Interviewer: What is the target, and where does the binder sit?

Designer: The target is a GIY-YIG domain-containing protein, or possibly one domain of it. An 88-residue helical minibinder lies across a site made of strands and flanking helices.

Interviewer: The target sequence is: MGEHMVYILQCKDHTFYTGYTSNLQRRLKMHEEGKGAKYTKGRGPFSVLYCASFETKEAAMREEYRIKQLSRSKKQKLITSYIERHETE

The starting binder is: SEEKRKENDEFVRMQIESAIRMYKIMNKEKPSKELEELIKLLEKVEEMKFEEIEKELRKVFKKFKGNLELARIVMALIQLAKMMMKSQ

Co-folded model of the target and the binder:
């Protein structure tokens, strides 16, 4: 089964890209090949800084939209909270 | 399946390689213990189970925890490795 994923990439120019996918593995490969998005073309290499799964497409897309509206500083806080949440696993 | 396992292995290698390239850029190509550890992991990853890859990544995370840029990259790698364990 595919998962509904929201992710944040860091581009080589240090900008963040937020995206949604039902197949993270394929989507990340497309970004590396320059086929992922208009915004990310020519900005590789990329590093994933955040990934979260959702039970439904609607929940994932709602969260993607919310994250896209965040300032860079708030995206960084989101990533820090993500690290803290998973640190003790 | 064997084909899925090969795809997952390639994906993990690709992500570690990308992390190394990204960290080199961030460090202005200077030598670092962080890079040495990631490169050592990449060299071994084909021989490792995903559980072992996760454990090694957590060692890197703990060793260099004060390096926030590296911590961000490595935690995401850990989560990606965990996803591959679940999909095998």
């Amino acid at each position: 089964m595919g998962e509904h994923m929201v992710y944040i990439l860091q581009c080589k120019d240090h900008t963040f890209y937020t995206g949604y996918t039902s197949n993270l593995q394929r989507r990340l490969k497309m970004h590396e090949e320059g086929k992922g998005a208009k915004y990310t073309k020519g900005r590789g290499p990329f590093s994933v800084l955040y990934c979260a799964s959702f039970e439904t497409k609607e929940a994932a897309m709602r969260e993607e939209y919310r994250i896209k509206q965040l300032s860079r500083s708030k995206k960084q806080k989101l990533i820090t909270s993500y690290i803290e949440r998973h640190e003790t696993e | 399946s064997e084909e899925k396992r090969k795809e997952n292995d390639e994906f993990v290698r690709m992500q570690i390689e990308s992390a190394i390239r990204m960290y080199k850029i961030m460090n202005k190509e200077k030598p670092s213990k962080e890079l040495e550890e990631l490169i050592k992991l990449l060299e071994k990853v084909e021989e490792m189970k995903f559980e072992e890859i996760e454990k090694e990544l957590r060692k890197v995370f703990k060793k260099f925890k004060g390096n926030l840029e590296l911590a961000r990259i490595v935690m995401a790698l850990i989560q990606l490795a965990k996803m591959m364990m679940k999909s095998q």

What holds them together?

Designer: Binder helix 1 meets the target around Leu28, Glu32 and Pro45, while helices 3 and 4 cover the target helix bearing Tyr82, Ile83 and His86. Every structure here is modelled, and every verdict on binding is predicted from a computed interface score, not measured.

Interviewer: The starting design is the current lead. What does mutating its Gln79 to Met do?

Designer: Predicted affinity decreases sharply. Gln79, on helix 4, rests against target Tyr82 and His86, and the mutant cannot be placed reliably. Methionine has similar reach but no amide, so polarity may matter here.

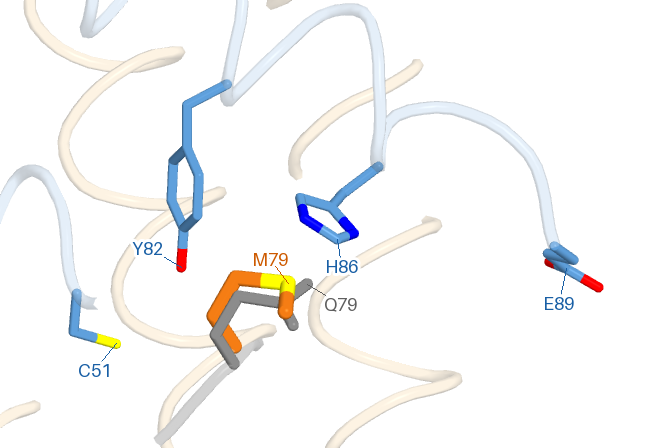
Binder Gln79 to Met, with the old side chain gray, the new one orange, and target residues, including Tyr82 and His86, blue. Throughout, dashed lines are the polar contacts of just the one model drawn; some don't hold up in repeat predictions, and the text doesn't count them.

Interviewer: And Glu7 to Arg with Arg72 to Pro?

Designer: That is predicted to be neutral, so the current lead stays. Position 7, on helix 1, keeps its backbone hydrogen bond to target Gln25. On helix 4, proline touches target Ile79 and Ile83 as arginine does, though binder Gln79 loses contact with target Tyr82.

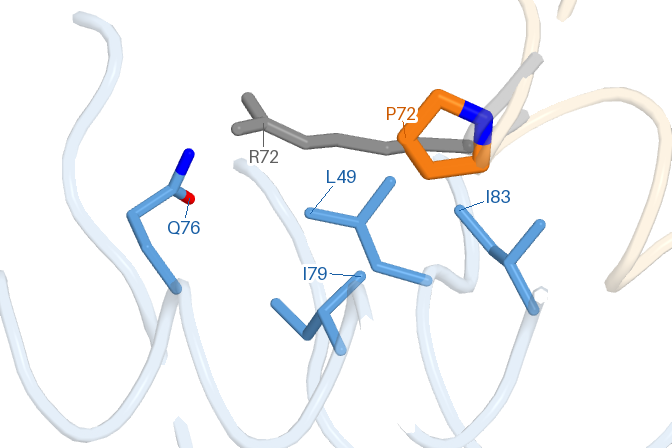
Binder Arg72 to Pro, beside target Ile79 and Ile83.

Interviewer: What about Ser18 to Asn with Leu80 to Trp?

Designer: A large predicted loss. Ser18, on helix 1, hydrogen-bonds to target Glu32, and Leu80, on helix 4, lies against target Val48. The mutant has no dependable binding mode; either larger side chain might crowd the interface.

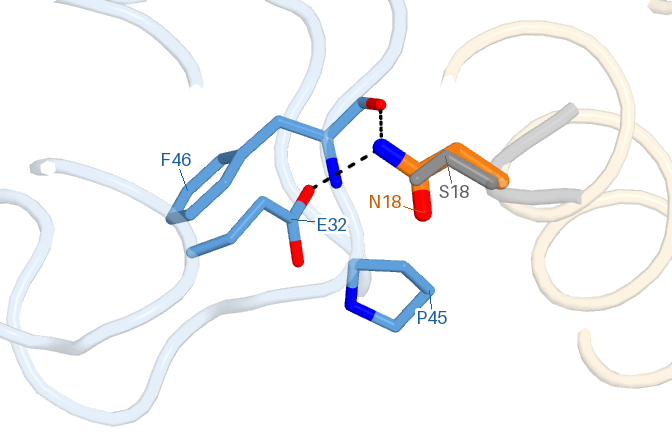
Binder Ser18 to Asn, near target Glu32, Pro45 and Phe46.

Interviewer: Ser18 to Gln with Phe61 to Arg?

Designer: This mutant ranks far worse, and its placement is uncertain. It replaces both the serine that bonds to target Glu32 and the helix 3 ring that covers target Ile83 and Glu87, so either mutation could be responsible.

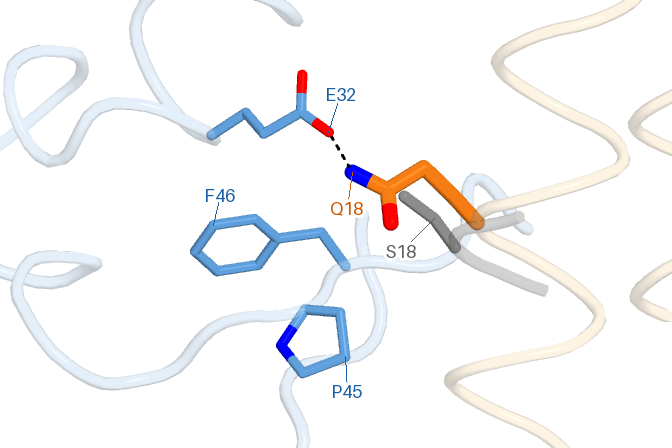
Binder Ser18 to Gln, with target Glu32, Pro45 and Phe46.

Interviewer: How does Met48 to Lys fare?

Designer: It is far inferior by the score. Neither residue at this binder loop position makes lasting contact with the target, so the contacts don't explain the result.

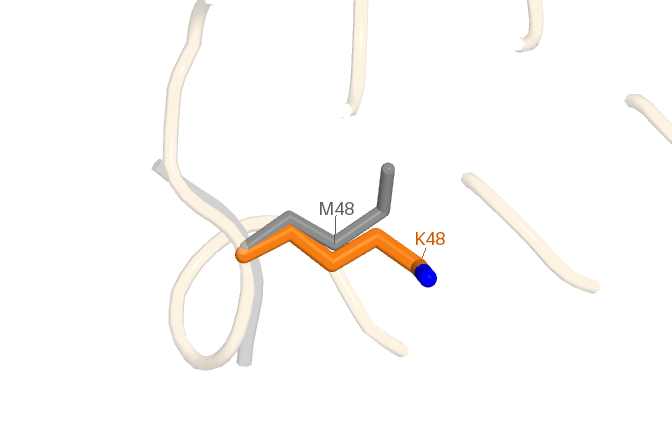
Binder Met48 to Lys, with no target residue close enough to show.

Interviewer: Lys65 to Thr with Arg72 to Ser?

Designer: Predicted affinity decreases. Lys65, in a binder loop, forms a salt bridge with target Glu87 that uncharged threonine cannot replace. The shorter Ser72 reaches target Ile83 but not Ile79, and binder Met75 loses target Tyr82. Any of these losses may contribute.

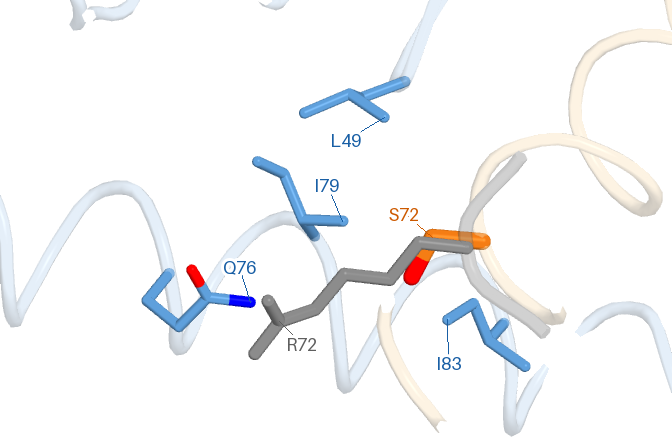
Binder Arg72 to Ser, beside target Ile79 and Ile83.

Interviewer: What happens with Met75 to Trp and Ala76 to Phe?

Designer: The pair is predicted to be strongly deleterious. On helix 4, Met75 fits against target Tyr82, Ile83 and His86, and Ala76 against target Val48 and Leu49. No convincing complex emerges, perhaps because there is too little room for the aromatic rings.

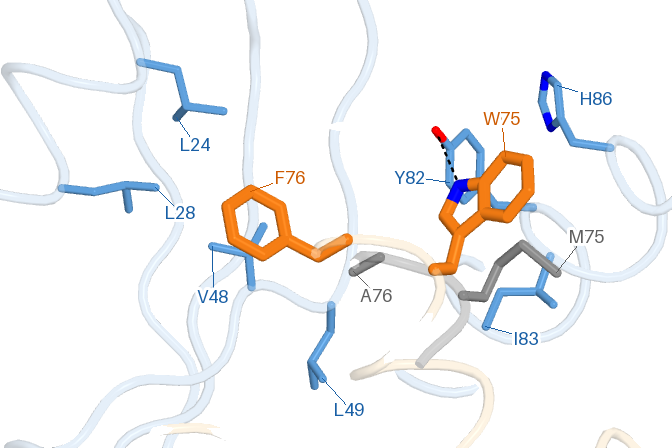
Binder Met75 to Trp and Ala76 to Phe, among target Val48, Leu49, Tyr82 and Ile83.

Interviewer: And Phe61 to Arg alone?

Designer: It ranks far worse, with no reliable docking, so it does harm even without a mutation at Ser18. A flexible, charged side chain probably substitutes poorly for a ring against hydrophobic target Ile83, despite the acidic Glu87 nearby.

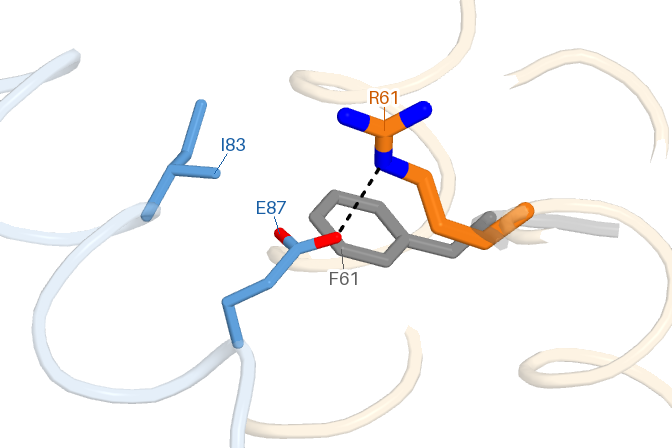
Binder Phe61 to Arg, facing target Ile83 and Glu87.

Interviewer: Met14 to Glu with Ala76 to Phe?

Designer: A large predicted loss, with the arrangement unresolved. Met14, on helix 1, leans on target Lys29, and offering that lysine an opposite charge does not rescue this mutant. Phe76 is again suspect, but is not isolated.

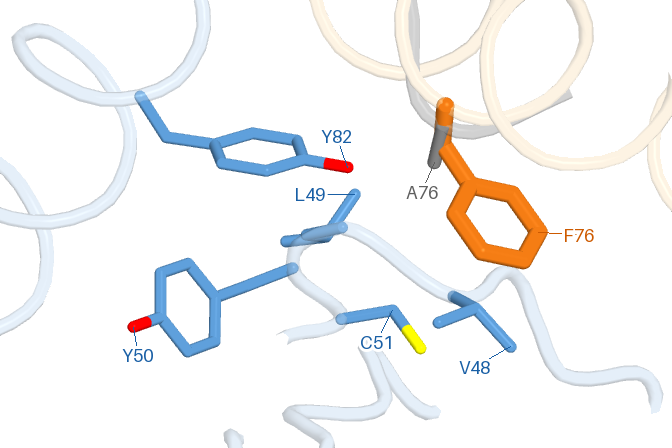
Binder Ala76 to Phe, near target Val48, Leu49 and Tyr82.

Interviewer: What about Met22 to Gln with Phe64 to Val?

Designer: A large predicted gain, and both mutations enter the current lead. Met22, on helix 1, nestles among target Gln10, Cys11, Lys12, Phe46 and Ser47. Glutamine's amide adds hydrogen bonds to target Gln10 and Ser47 and to the backbones of Gln10 and Pro45. Binder Ser18 also gains a bond to the backbone of target Phe46, and binder Arg72 one to target Thr80. Position 64, on helix 3, has no persistent target contact either way, so Gln22 is the likelier cause, though unproven.

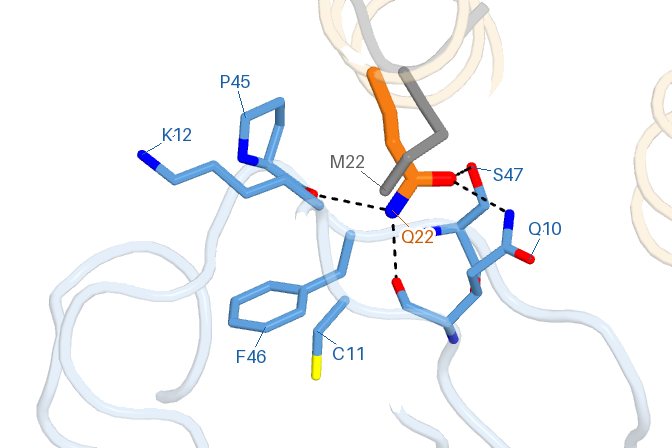
Binder Met22 to Gln, among target Gln10, Pro45, Phe46 and Ser47.

Interviewer: From there, Ile73 to Tyr with Gln79 to Ile?

Designer: That is far inferior by the score. Tyr73, on helix 4, keeps the contact with target Ser47 and bonds to target Gln10, but binder Gln22 loses its own bond to Gln10, suggesting competition. Ile79 still touches target Tyr82 and His86, while binder Arg58 loses its bond to the His86 backbone and its salt bridge with target Glu89.

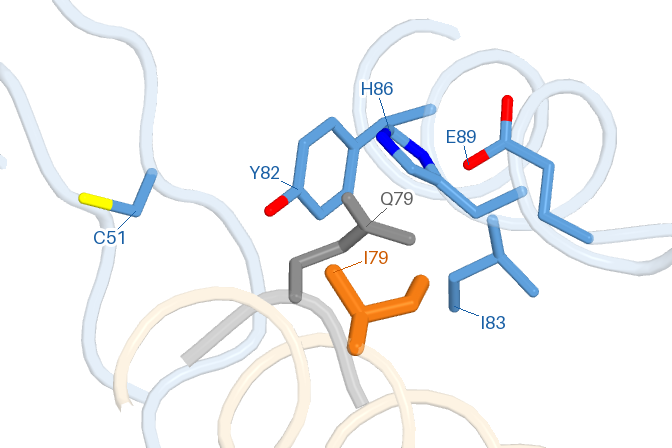
Binder Gln79 to Ile, beside target Tyr82, His86 and Glu89.

Interviewer: Phe11 to Gln with Gln79 to Thr?

Designer: Predicted affinity decreases greatly, and the binder has no trustworthy placement. Phe11, on helix 1, covers target Gln25 and Leu28. Glutamine may shield that leucine poorly, and threonine may be too short for target Tyr82 and His86.

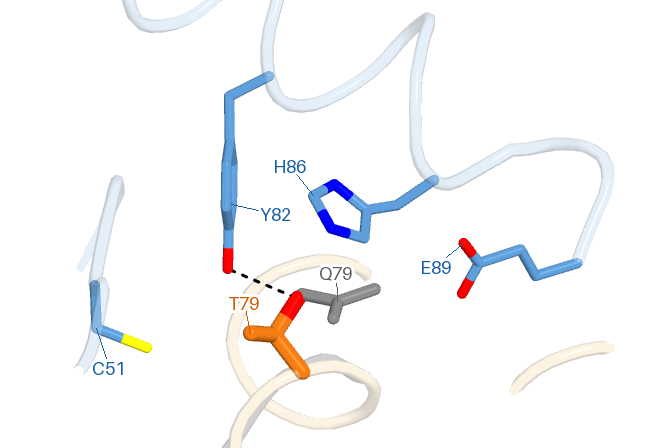
Binder Gln79 to Thr, near target Tyr82 and His86.

Interviewer: And Gln15 to Asn with Ala19 to Leu?

Designer: The mutant ranks far worse and finds no clear fit. On helix 1, Gln15 only grazes target Leu28 and Val48, and Ala19 target Phe46 and Ser47. Such light contacts explain little, though leucine might be too bulky.

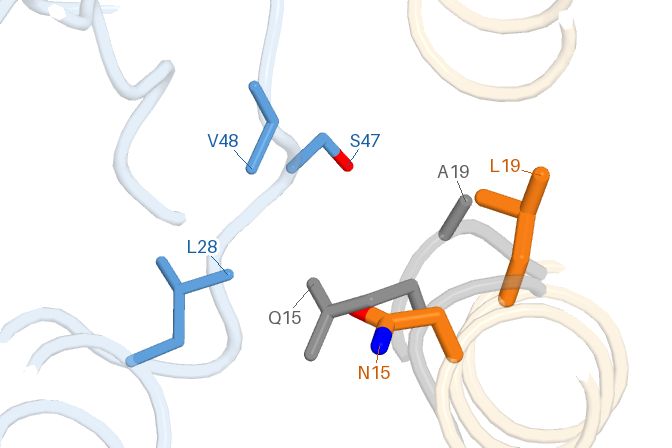
Binder Gln15 to Asn and Ala19 to Leu, with target Leu28, Ser47 and Val48.

Interviewer: How about Glu3 to Ala with Arg72 to Pro?

Designer: This is superior by the score and becomes the current lead. Position 3, on helix 1, has no stable target partner before or after. Pro72 gives up arginine's bond to target Thr80 but keeps Ile79 and Ile83, which suit its nonpolar ring, and binder Met75 picks up target Tyr82. Since the earlier pair containing Pro72 is neutral, proline cannot take sole credit.

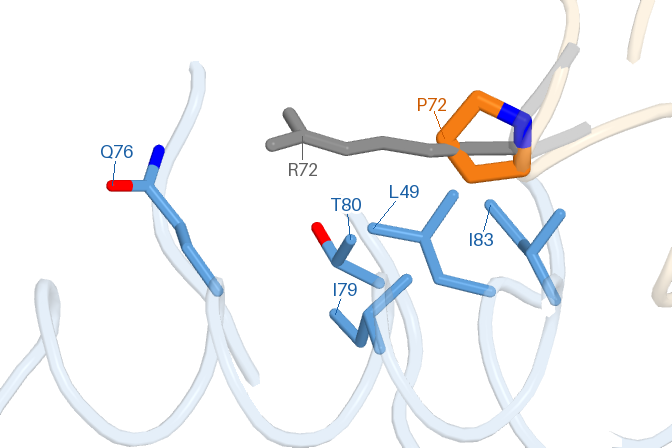
Binder Arg72 to Pro, beside target Ile79, Thr80 and Ile83.

Interviewer: Ala76 to Gly?

Designer: It is predicted to be beneficial and joins the current lead. Alanine sits against target Val48 and Leu49, whereas glycine just brushes Val48. Binder Ile25 now reaches target Lys12, and binder Glu29 bonds to target His14, although binder Ser18 and Gln22 each lose a bond to the target backbone. Glycine usually destabilizes helices, but removing the methyl may let the binder settle differently.

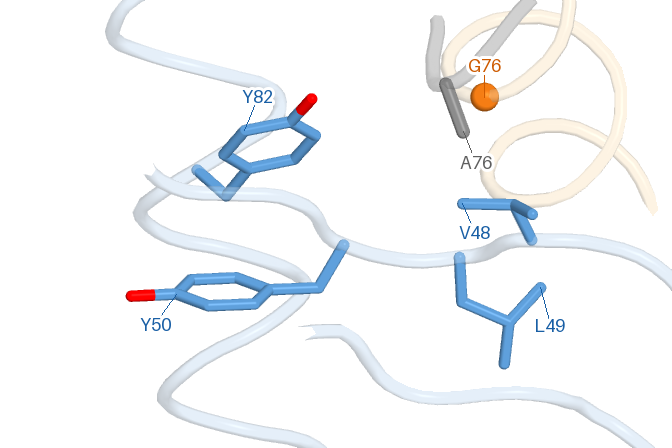
Binder Ala76 to Gly, facing target Val48 and Leu49.

Interviewer: Gln22 back to Met, with Met75 to Ile?

Designer: A predicted loss. Met22 cannot make glutamine's hydrogen bonds to target Gln10 and Ser47. The branched Ile75 trades target His86 and Glu87 for Ile79 and Thr80, and binder Arg58 loses target Glu89. New polar contacts from binder Leu68 and Glu69 apparently don't compensate.

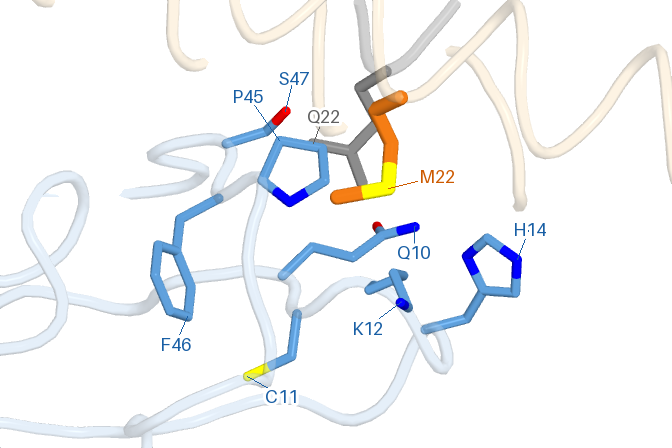
Binder Gln22 to Met, near target Gln10, Lys12, His14 and Ser47.

Interviewer: And Gln22 to Met with Gln79 to Leu?

Designer: It ranks worse than the current lead. The hydrogen bonds at position 22 vanish again. Leu79 keeps target Tyr82 and His86, and binder Lys65 gains a salt bridge with target Glu87, but binder Arg58 loses its links to target His86 and Glu89, as in the Ile79 mutant.

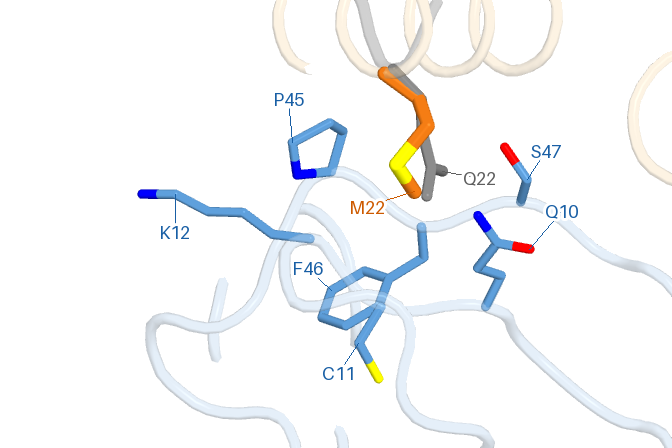
Binder Gln22 to Met, among target Gln10, Cys11, Pro45 and Phe46.

Interviewer: Which design is best overall?

Designer: The one carrying Glu3 to Ala, Met22 to Gln, Phe64 to Val, Arg72 to Pro and Ala76 to Gly. It ranks far better than the start, with a confidently predicted interface.

Its sequence is: SEAKRKENDEFVRMQIESAIRQYKIMNKEKPSKELEELIKLLEKVEEMKFEEIEKELRKVFKKVKGNLELAPIVMGLIQLAKMMMKSQ

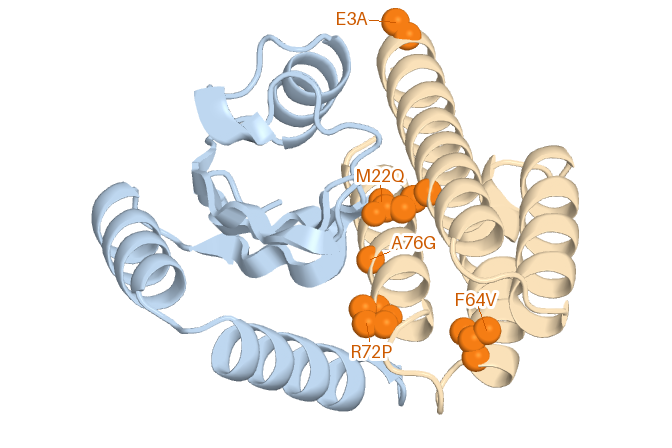
The whole final complex, with the target pale blue, the binder pale orange, and side chains that differ from the start as orange spheres.

Interviewer: So what does this target want from a binder?

Designer: The predictions favor hydrogen-bonding side chains along helix 1: glutamine at 22 for target Gln10 and Ser47, and a small serine at 18 which, with Arg21, engages target Glu32. They favor nonpolar cover from Phe11 over target Leu28, and from Phe61, Pro72 and Met75 around target Ile83. They also favor a tiny residue at 76, glutamine at 79 against target Tyr82 and His86, and Arg58 within reach of target His86 and Glu89.

They argue against arginine at 61, methionine at 79 and lysine at binder position 48. Less certainly, because the evidence comes from paired mutations, they discourage extra bulk at binder positions 18, 19, 75, 76 and 80.